The target is the antitoxin HicB from Bacillota: MSEKDLDYYMSLPYTFAIKRYPDGNYFAEVVELPGCMTEADTRGEALGMLEDAMRGWIELALQDGDPIPEPASTEDFSGRILLRTPKSLHKELVQKAKKEGISLNQYINYQLSRAIKY

The starting design is an 89-residue minibinder: MTARDILELLKKNFPEMQKLVMRLAKKPDVLVGYAMIRDPNGNGVPALAVRKGDLRMYVAIAKDGSLRVKARKDGVLISEKRAIELLEN

Co-folded model of the target and the binder:
Amino acid sequence: MSEKDLDYYMSLPYTFAIKRYPDGNYFAEVVELPGCMTEADTRGEALGMLEDAMRGWIELALQDGDPIPEPASTEDFSGRILLRTPKSLHKELVQKAKKEGISLNQYINYQLSRAIKY
Amino acid sequence: MTARDILELLKKNFPEMQKLVMRLAKKPDVLVGYAMIRDPNGNGVPALAVRKGDLRMYVAIAKDGSLRVKARKDGVLISEKRAIELLEN
């Protein structure tokens, strides 16, 4: 925390969101940094100016000692899920996994990956 | 120019606007941020952004030293007076 400076935050994978207004202007914001935003005539300008806005936002927060949100990462996920299912579904999953010669865990992961196109 | 620089210039040259921004910033549903917008001449200028949901009011000091205010509600340009009314309610 005390060793987190501007360069540290600028290197993090913040999420940029962009939208086009009805009049053709573009709005862009840093999702994780409330109030960090820009408007510009083109998509490219909006994204380029957003980095300048982001630097200004973070510099002010560092000066004031305010907390700076960090983007979520895959390292924040253990991969463990606690799931409770109806007994009949649980039985069906066990039977299908056995039929395919794999573990219940492997069968569930396979089906979930297919469902979300992983 | 930083958001602190803008606030200092507002305090010195446009104190009523600075007081308004500070009052609005105390409201729980209002967020004050930092933006880059275009002025009427097409130049990119830094601005304070005062945001309440889909309502955004940008406050900037142009290169000629004049106060510039731009506001949008749901992506549509609105007047400064209307934006302040909506921000205060």
């Amino acid at each position: 925390m005390s060793e987190k400076d501007l360069d540290y935050y600028m290197s993090l994978p913040y999420t940029f969101a962009i939208k086009r207004y009805p009049d053709g202007n573009y709005f862009a914001e840093v999702v994780e940094l409330p109030g960090c935003m820009t408007e510009a005539d083109t998509r490219g300008e909006a994204l380029g100016m957003l980095e300048d806005a982001m630097r200004g936002w973070i510099e002010l927060a560092l000066q004031d000692g305010d907390p700076i949100p960090e983007p979520a990462s895959t390292e924040d996920f253990s991969g463990r899920i606690l799931l409770r299912t109806p007994k009949s579904l649980h039985k069906e999953l066990v039977q299908k996994a056995k039929k395919e010669g794999i573990s219940l865990n492997q069968y569930i992961n396979y089906q979930l990956s297919r469902a979300i196109k992983y | 120019m930083t958001a602190r620089d803008i606030l200092e210039l507002l305090k010195k040259n446009f104190p009523e606007m600075q007081k308004l921004v500070m009052r609005l910033a105390k409201k729980p549903d209002v967020l004050v941020g930092y933006a880059m917008i275009r002025d009427p001449n097409g130049n990119g200028v830094p601005a304070l952004a005062v945001r309440k949901g889909d309502l955004r009011m940008y406050v900037a000091i142009a290169k000629d030293g004049s106060l510039r205010v731009k506001a949008r509600k749901d992506g549509v340009l609105i007047s400064e007076k209307r934006a302040i009314e909506l921000l205060e309610n």

The site centres on a strand edge of HicB, from G35 to E39, which pairs backbone to backbone with the binder's first strand. On one side lies a helical surface bearing the target's M49, A53, G56 and L60. On the other, the target's Y21, F27, M37 and E39 face the binder's sheet.

Nothing here is measured in a laboratory: structures and outcomes alike are computed predictions. Each mutant is made from the best design so far, called the template, and compared with it. Substitutions and numbered "positions" always belong to the binder.

The first mutant combines R to K at position 38 with R to Q at position 51, and its predicted binding surpasses the template's. Arginine 38 reaches only the target's D41. Lysine keeps that salt bridge, adds one to E45 and lies against A40 and M49. Glutamine 51 gives up a salt bridge to the target's E29 but stays on M37. The lysine may fit this acidic patch better, though neither substitution is tested alone. Both enter the template.

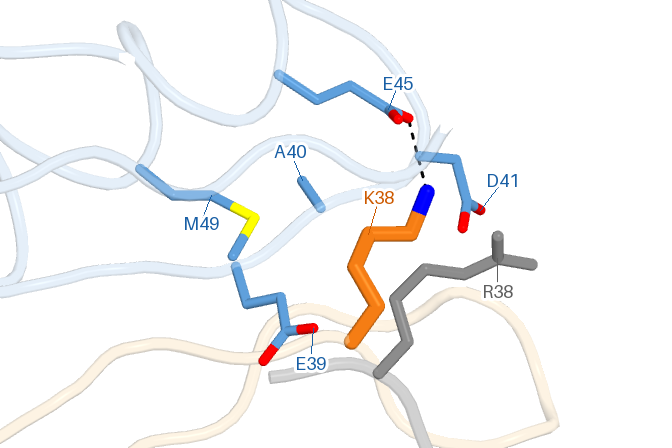
R to K at position 38 near the target's D41, E45 and M49, with the old side chain gray, the new one orange and target residues blue. The close-ups each come from a single predicted structure, whose polar contacts are dashed; some don't hold up in repeat predictions, and the text doesn't count them.

With R to N at position 4 and G to H at position 33, modelled engagement with the target likely fades. In the template, arginine 4 rests on the target's L60, hydrogen bonds to Q63 and pairs with D64, while glycine 33 grazes G35. The mutant cannot be placed reliably, so asparagine's shorter reach and histidine's bulk are only possible causes.

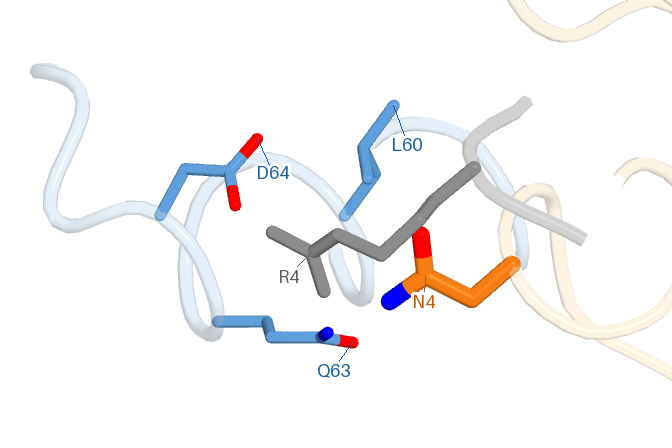
R to N at position 4, beside the target's L60, Q63 and D64.

R to F at position 56 is worth a look, because it hardly moves predicted binding. Phenylalanine covers the target's F27 and M37 as arginine does, but cannot hydrogen bond to Y21. The binder's Q51 and Y58 also lose contacts. Nonpolar packing may offset these losses, and the template stays as it is.

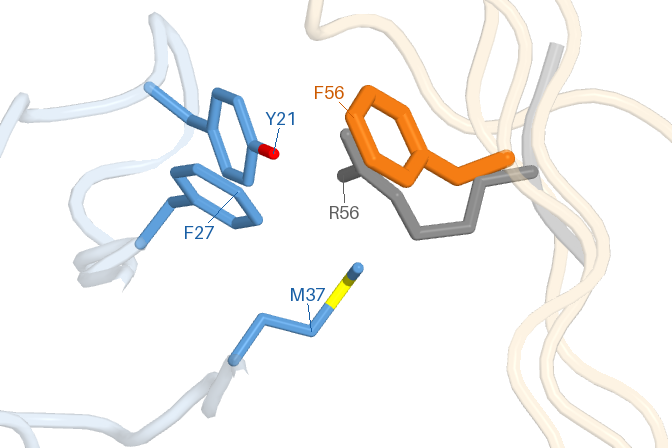
R to F at position 56, with the target's Y21, F27 and M37.

Changing M to L at position 36 and K to T at position 70 seems to hurt computed binding. Leucine preserves the backbone pairing but, unlike methionine, misses the target's A53. Threonine, short and neutral, forfeits the lysine's salt bridge to the target's E39. Either loss could be responsible.

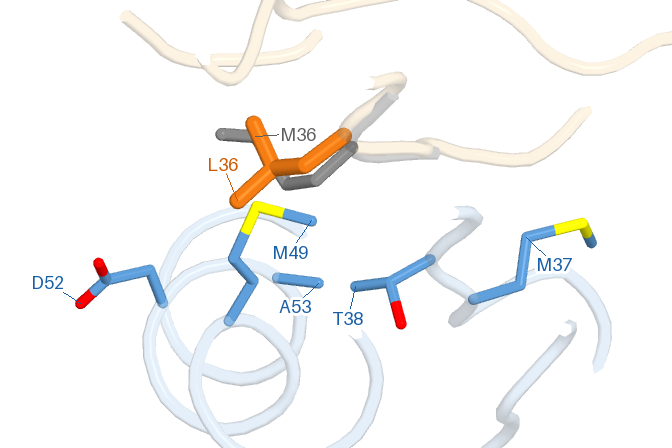
M to L at position 36, facing the target's M49, D52 and A53.

When A to M at position 49 accompanies R to F at position 56, predicted binding goes down. The phenylalanine alone is about neutral, so suspicion falls on position 49. Alanine there touches only the target's M37, whereas methionine extends to G35, and the binder's Q51 loses its hold on M37. The longer side chain probably crowds a snug spot.

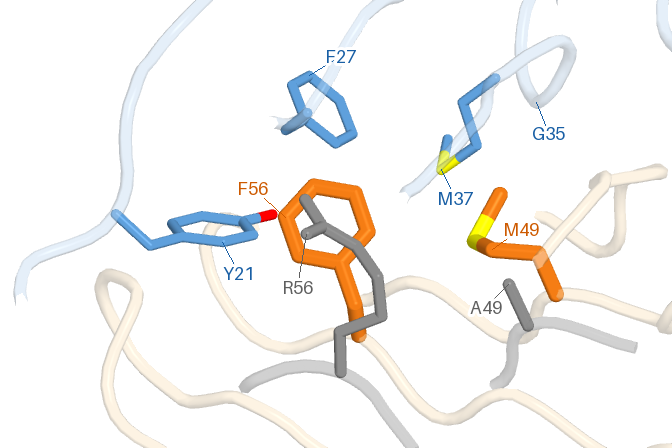
A to M at position 49 and R to F at position 56, with the target's Y21, F27, G35 and M37.

For A to Q at position 35 with Q to M at position 51, expected binding deteriorates sharply relative to the template. Both original residues lie against the target's M37. No dependable arrangement emerges for the mutant, so its contacts cannot show which substitution is at fault.

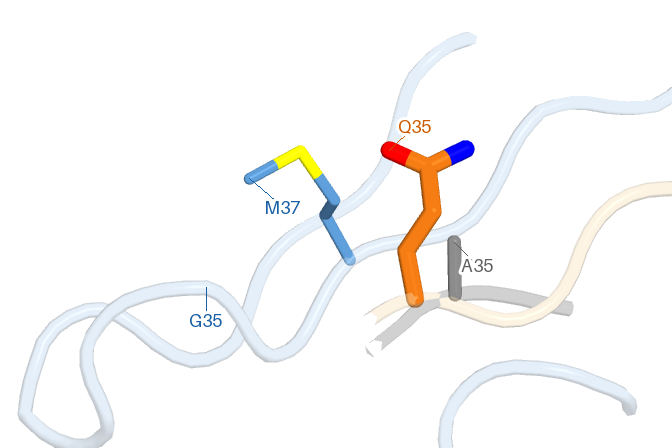
A to Q at position 35, next to the target's G35 and M37.

With M to F at position 36 and A to N at position 49, predicted binding trails that of the template. Phenylalanine retains the methionine's partners. Asparagine trades the alanine's packing on the target's M37 for a hydrogen bond to the G35 backbone, and the binder's Q51 and R56 also lose touch with M37. Uncovering that nonpolar side chain is a plausible cost, though the ring at position 36 may share the blame.

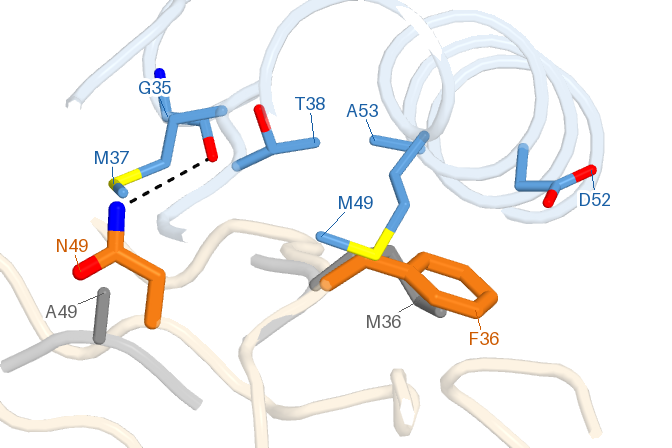
M to F at position 36 and A to N at position 49, among the target's G35, M37, M49 and A53.

On changing Y to M at position 34, modelled engagement likely intensifies, and by a large margin. Both residues form backbone hydrogen bonds to the target's G35 and M37 and sit against A53 and G56. Methionine also reaches W57, and the binder's T2 now settles on the target's G56 and L60. A flexible nonpolar chain apparently fits this helical surface better than a rigid phenol ring. This mutant becomes the template.

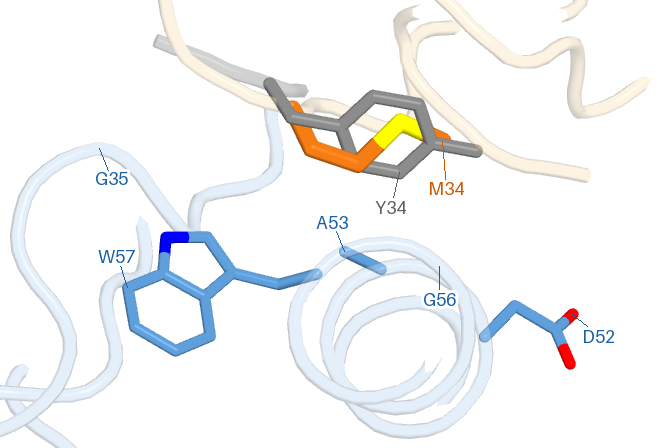
Y to M at position 34, against the target's A53, G56 and W57.

A to L at position 49 merits attention, because it severely impairs predicted binding. Like methionine at this position, leucine adds the target's G35 to the alanine's contact with M37, while the binder's Q51 comes away from M37. Here the substitution stands alone, strengthening the inference that there is room only for a small side chain.

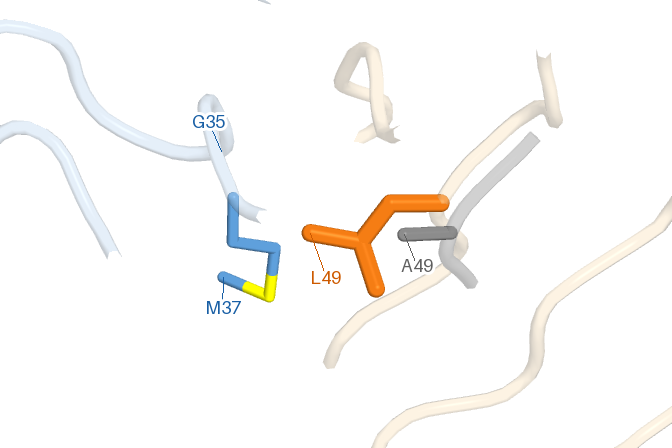
A to L at position 49, beside the target's G35 and M37.

The change of L to K at position 31 seems to do nothing to computed binding. Leucine leans on P34 in a target loop, and lysine finds no lasting partner. That contact appears dispensable, but with no gain the template keeps leucine.

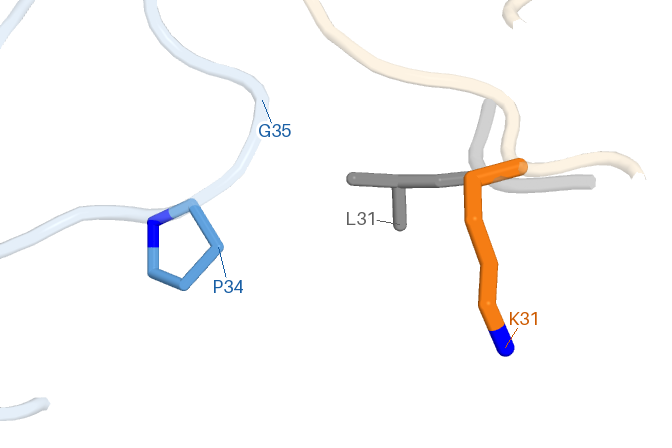
L to K at position 31, near the target's P34 and G35.

When Y to R at position 58 joins G to W at position 75, predicted binding goes down steeply. The tyrosine lies across the target's M37 and E39, and the glycine, in a loop, just brushes Y21 and P22. The mutant's placement is uncertain. Losing the aromatic platform or forcing bulk into the loop could each explain the result.

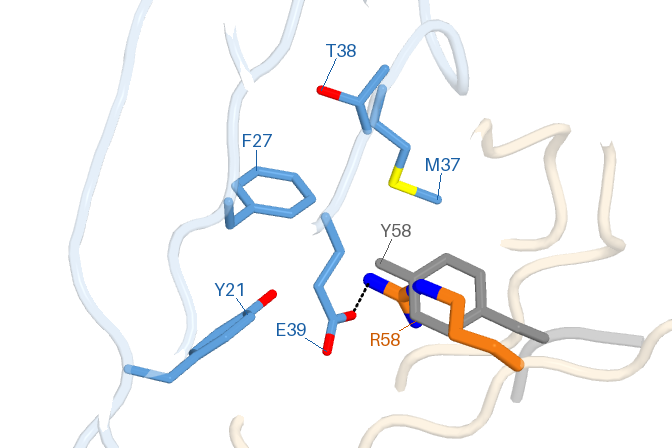
Y to R at position 58, with the target's F27, M37 and E39.

For R to I at position 56 with R to Y at position 68, expected binding improves relative to the template. Isoleucine drops the hydrogen bond to the target's Y21 and stays on F27 and M37, a nonpolar patch that may suit it. Neither residue at position 68 makes steady contact with the target. The contacts do not settle where the gain arises, and both substitutions are carried forward.

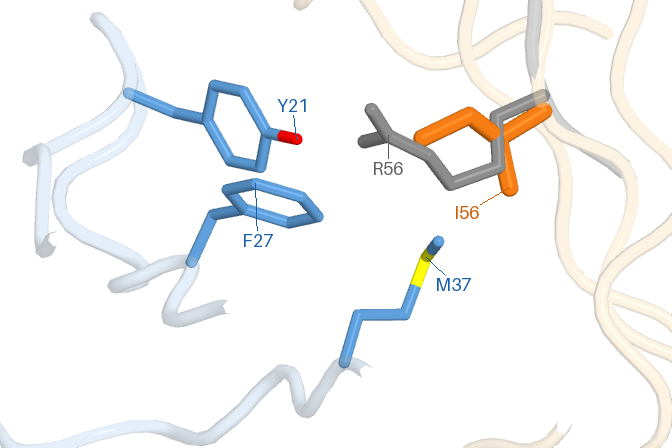
R to I at position 56, facing the target's Y21, F27 and M37.

With A to Q at position 35, now alone, predicted binding falls far behind the template's. Alanine sits within the paired strand, against the target's M37, and glutamine again leaves the complex without a trustworthy model. This substitution is thus damaging by itself, probably because a larger side chain obstructs the close approach of the strands.

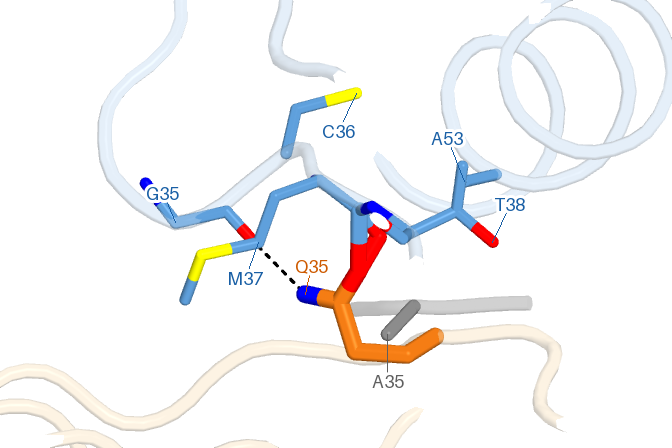
A to Q at position 35, alongside the target's G35, C36, M37 and T38.

After R to K at position 82, modelled engagement likely remains steady. The position lies in the binder's third helix, where neither side chain holds on to the target, and the charge is conserved. The substitution is not retained.

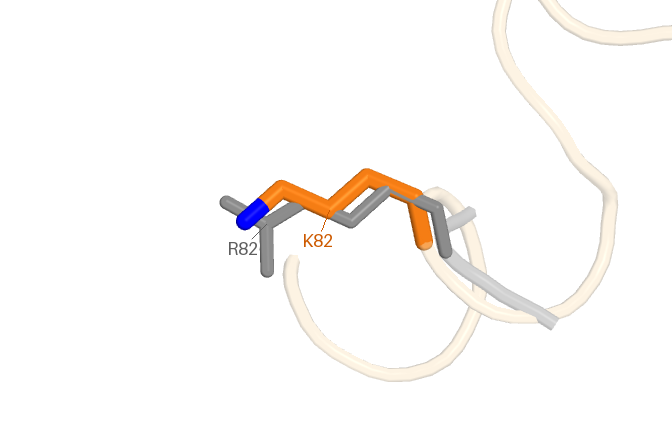
R to K at position 82, with no target residue close enough to be drawn.

I to H at position 37 is worth examining, because it impairs predicted binding. Isoleucine only skims the target's E39 and M49. Histidine presses on E39, and the binder's Y58 loses its hydrogen bond to that glutamate. The new contact may disturb a more useful one, or histidine may support the strand less well than a beta-branched residue.

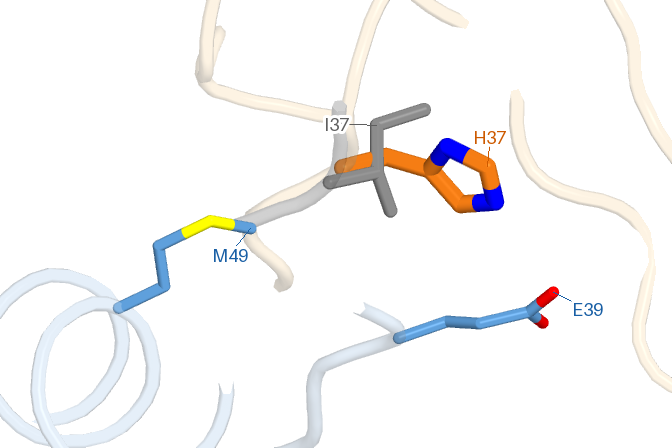
I to H at position 37, near the target's E39 and M49.

Changing Q to W at position 51 seems to make little difference to computed binding. Tryptophan keeps the contact with the target's M37 and adds G35, while the binder's L31 leaves the target's P34. This position evidently has room for bulk without profiting from it, and glutamine stays.

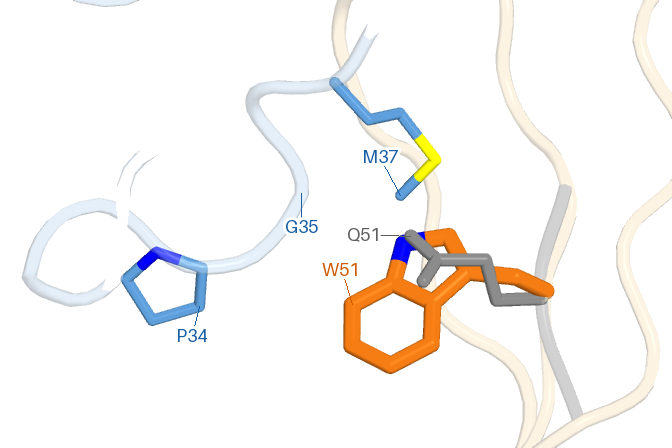
Q to W at position 51, with the target's P34, G35 and M37.

When M to K at position 36 is paired with R to P at position 72, predicted binding drops a long way. Lysine gains a salt bridge to the target's D52 but loses A53. Proline gives up the arginine's salt bridges to the target's D23 and E39 and scarcely reaches Y21. Lacking a backbone NH, it may also distort the binder's fourth strand. The two effects cannot be separated.

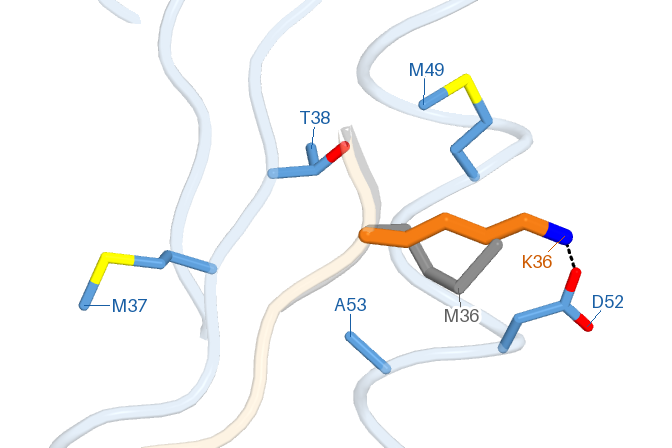
M to K at position 36, facing the target's M49, D52 and A53.

The best design of the series differs from the start by M34, K38, Q51, I56 and Y68. Its interface is confidently modelled, and it is predicted to bind far better than the starting design: MTARDILELLKKNFPEMQKLVMRLAKKPDVLVGMAMIKDPNGNGVPALAVQKGDLIMYVAIAKDGSLYVKARKDGVLISEKRAIELLEN

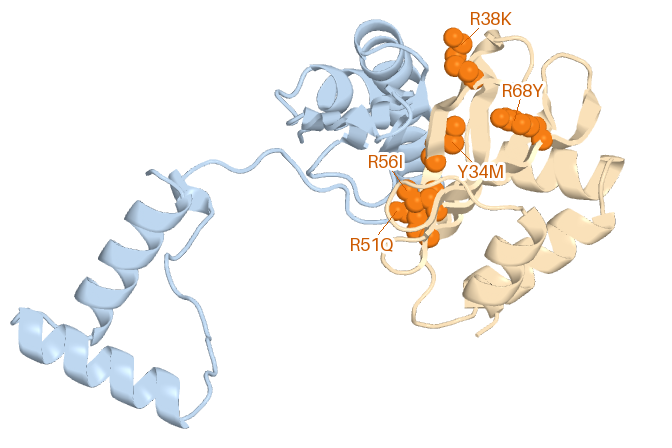
The whole final complex, with the target pale blue, the binder pale orange and the side chains that differ from the start as orange spheres.

The predictions favor a binder that pairs a strand with the target's G35, M37 and E39 through the backbone of positions 34 and 36. Methionine suits both, laying a flexible nonpolar chain on the target helix around A53, and position 34 gives the clearest single gain. Around the target's M37, they favor alanine at positions 35 and 49, with tyrosine at 58 and a side chain such as isoleucine at 56 that also covers F27.

The favored design meets the target's acidic residues with positive charges: the binder's R4 with D64, its K38 with E45, its K70 with E39, and its R72 with D23 and E39. These are changed only in combination, so their individual worth is inferred. Positions 31, 51 and 82 tolerate the single substitutions tried. The predictions argue most clearly against larger side chains at 35 and 49, and also against histidine at 37. Less certainly, they discourage giving up the packing at 36 and 58 or the salt bridges at 4, 70 and 72.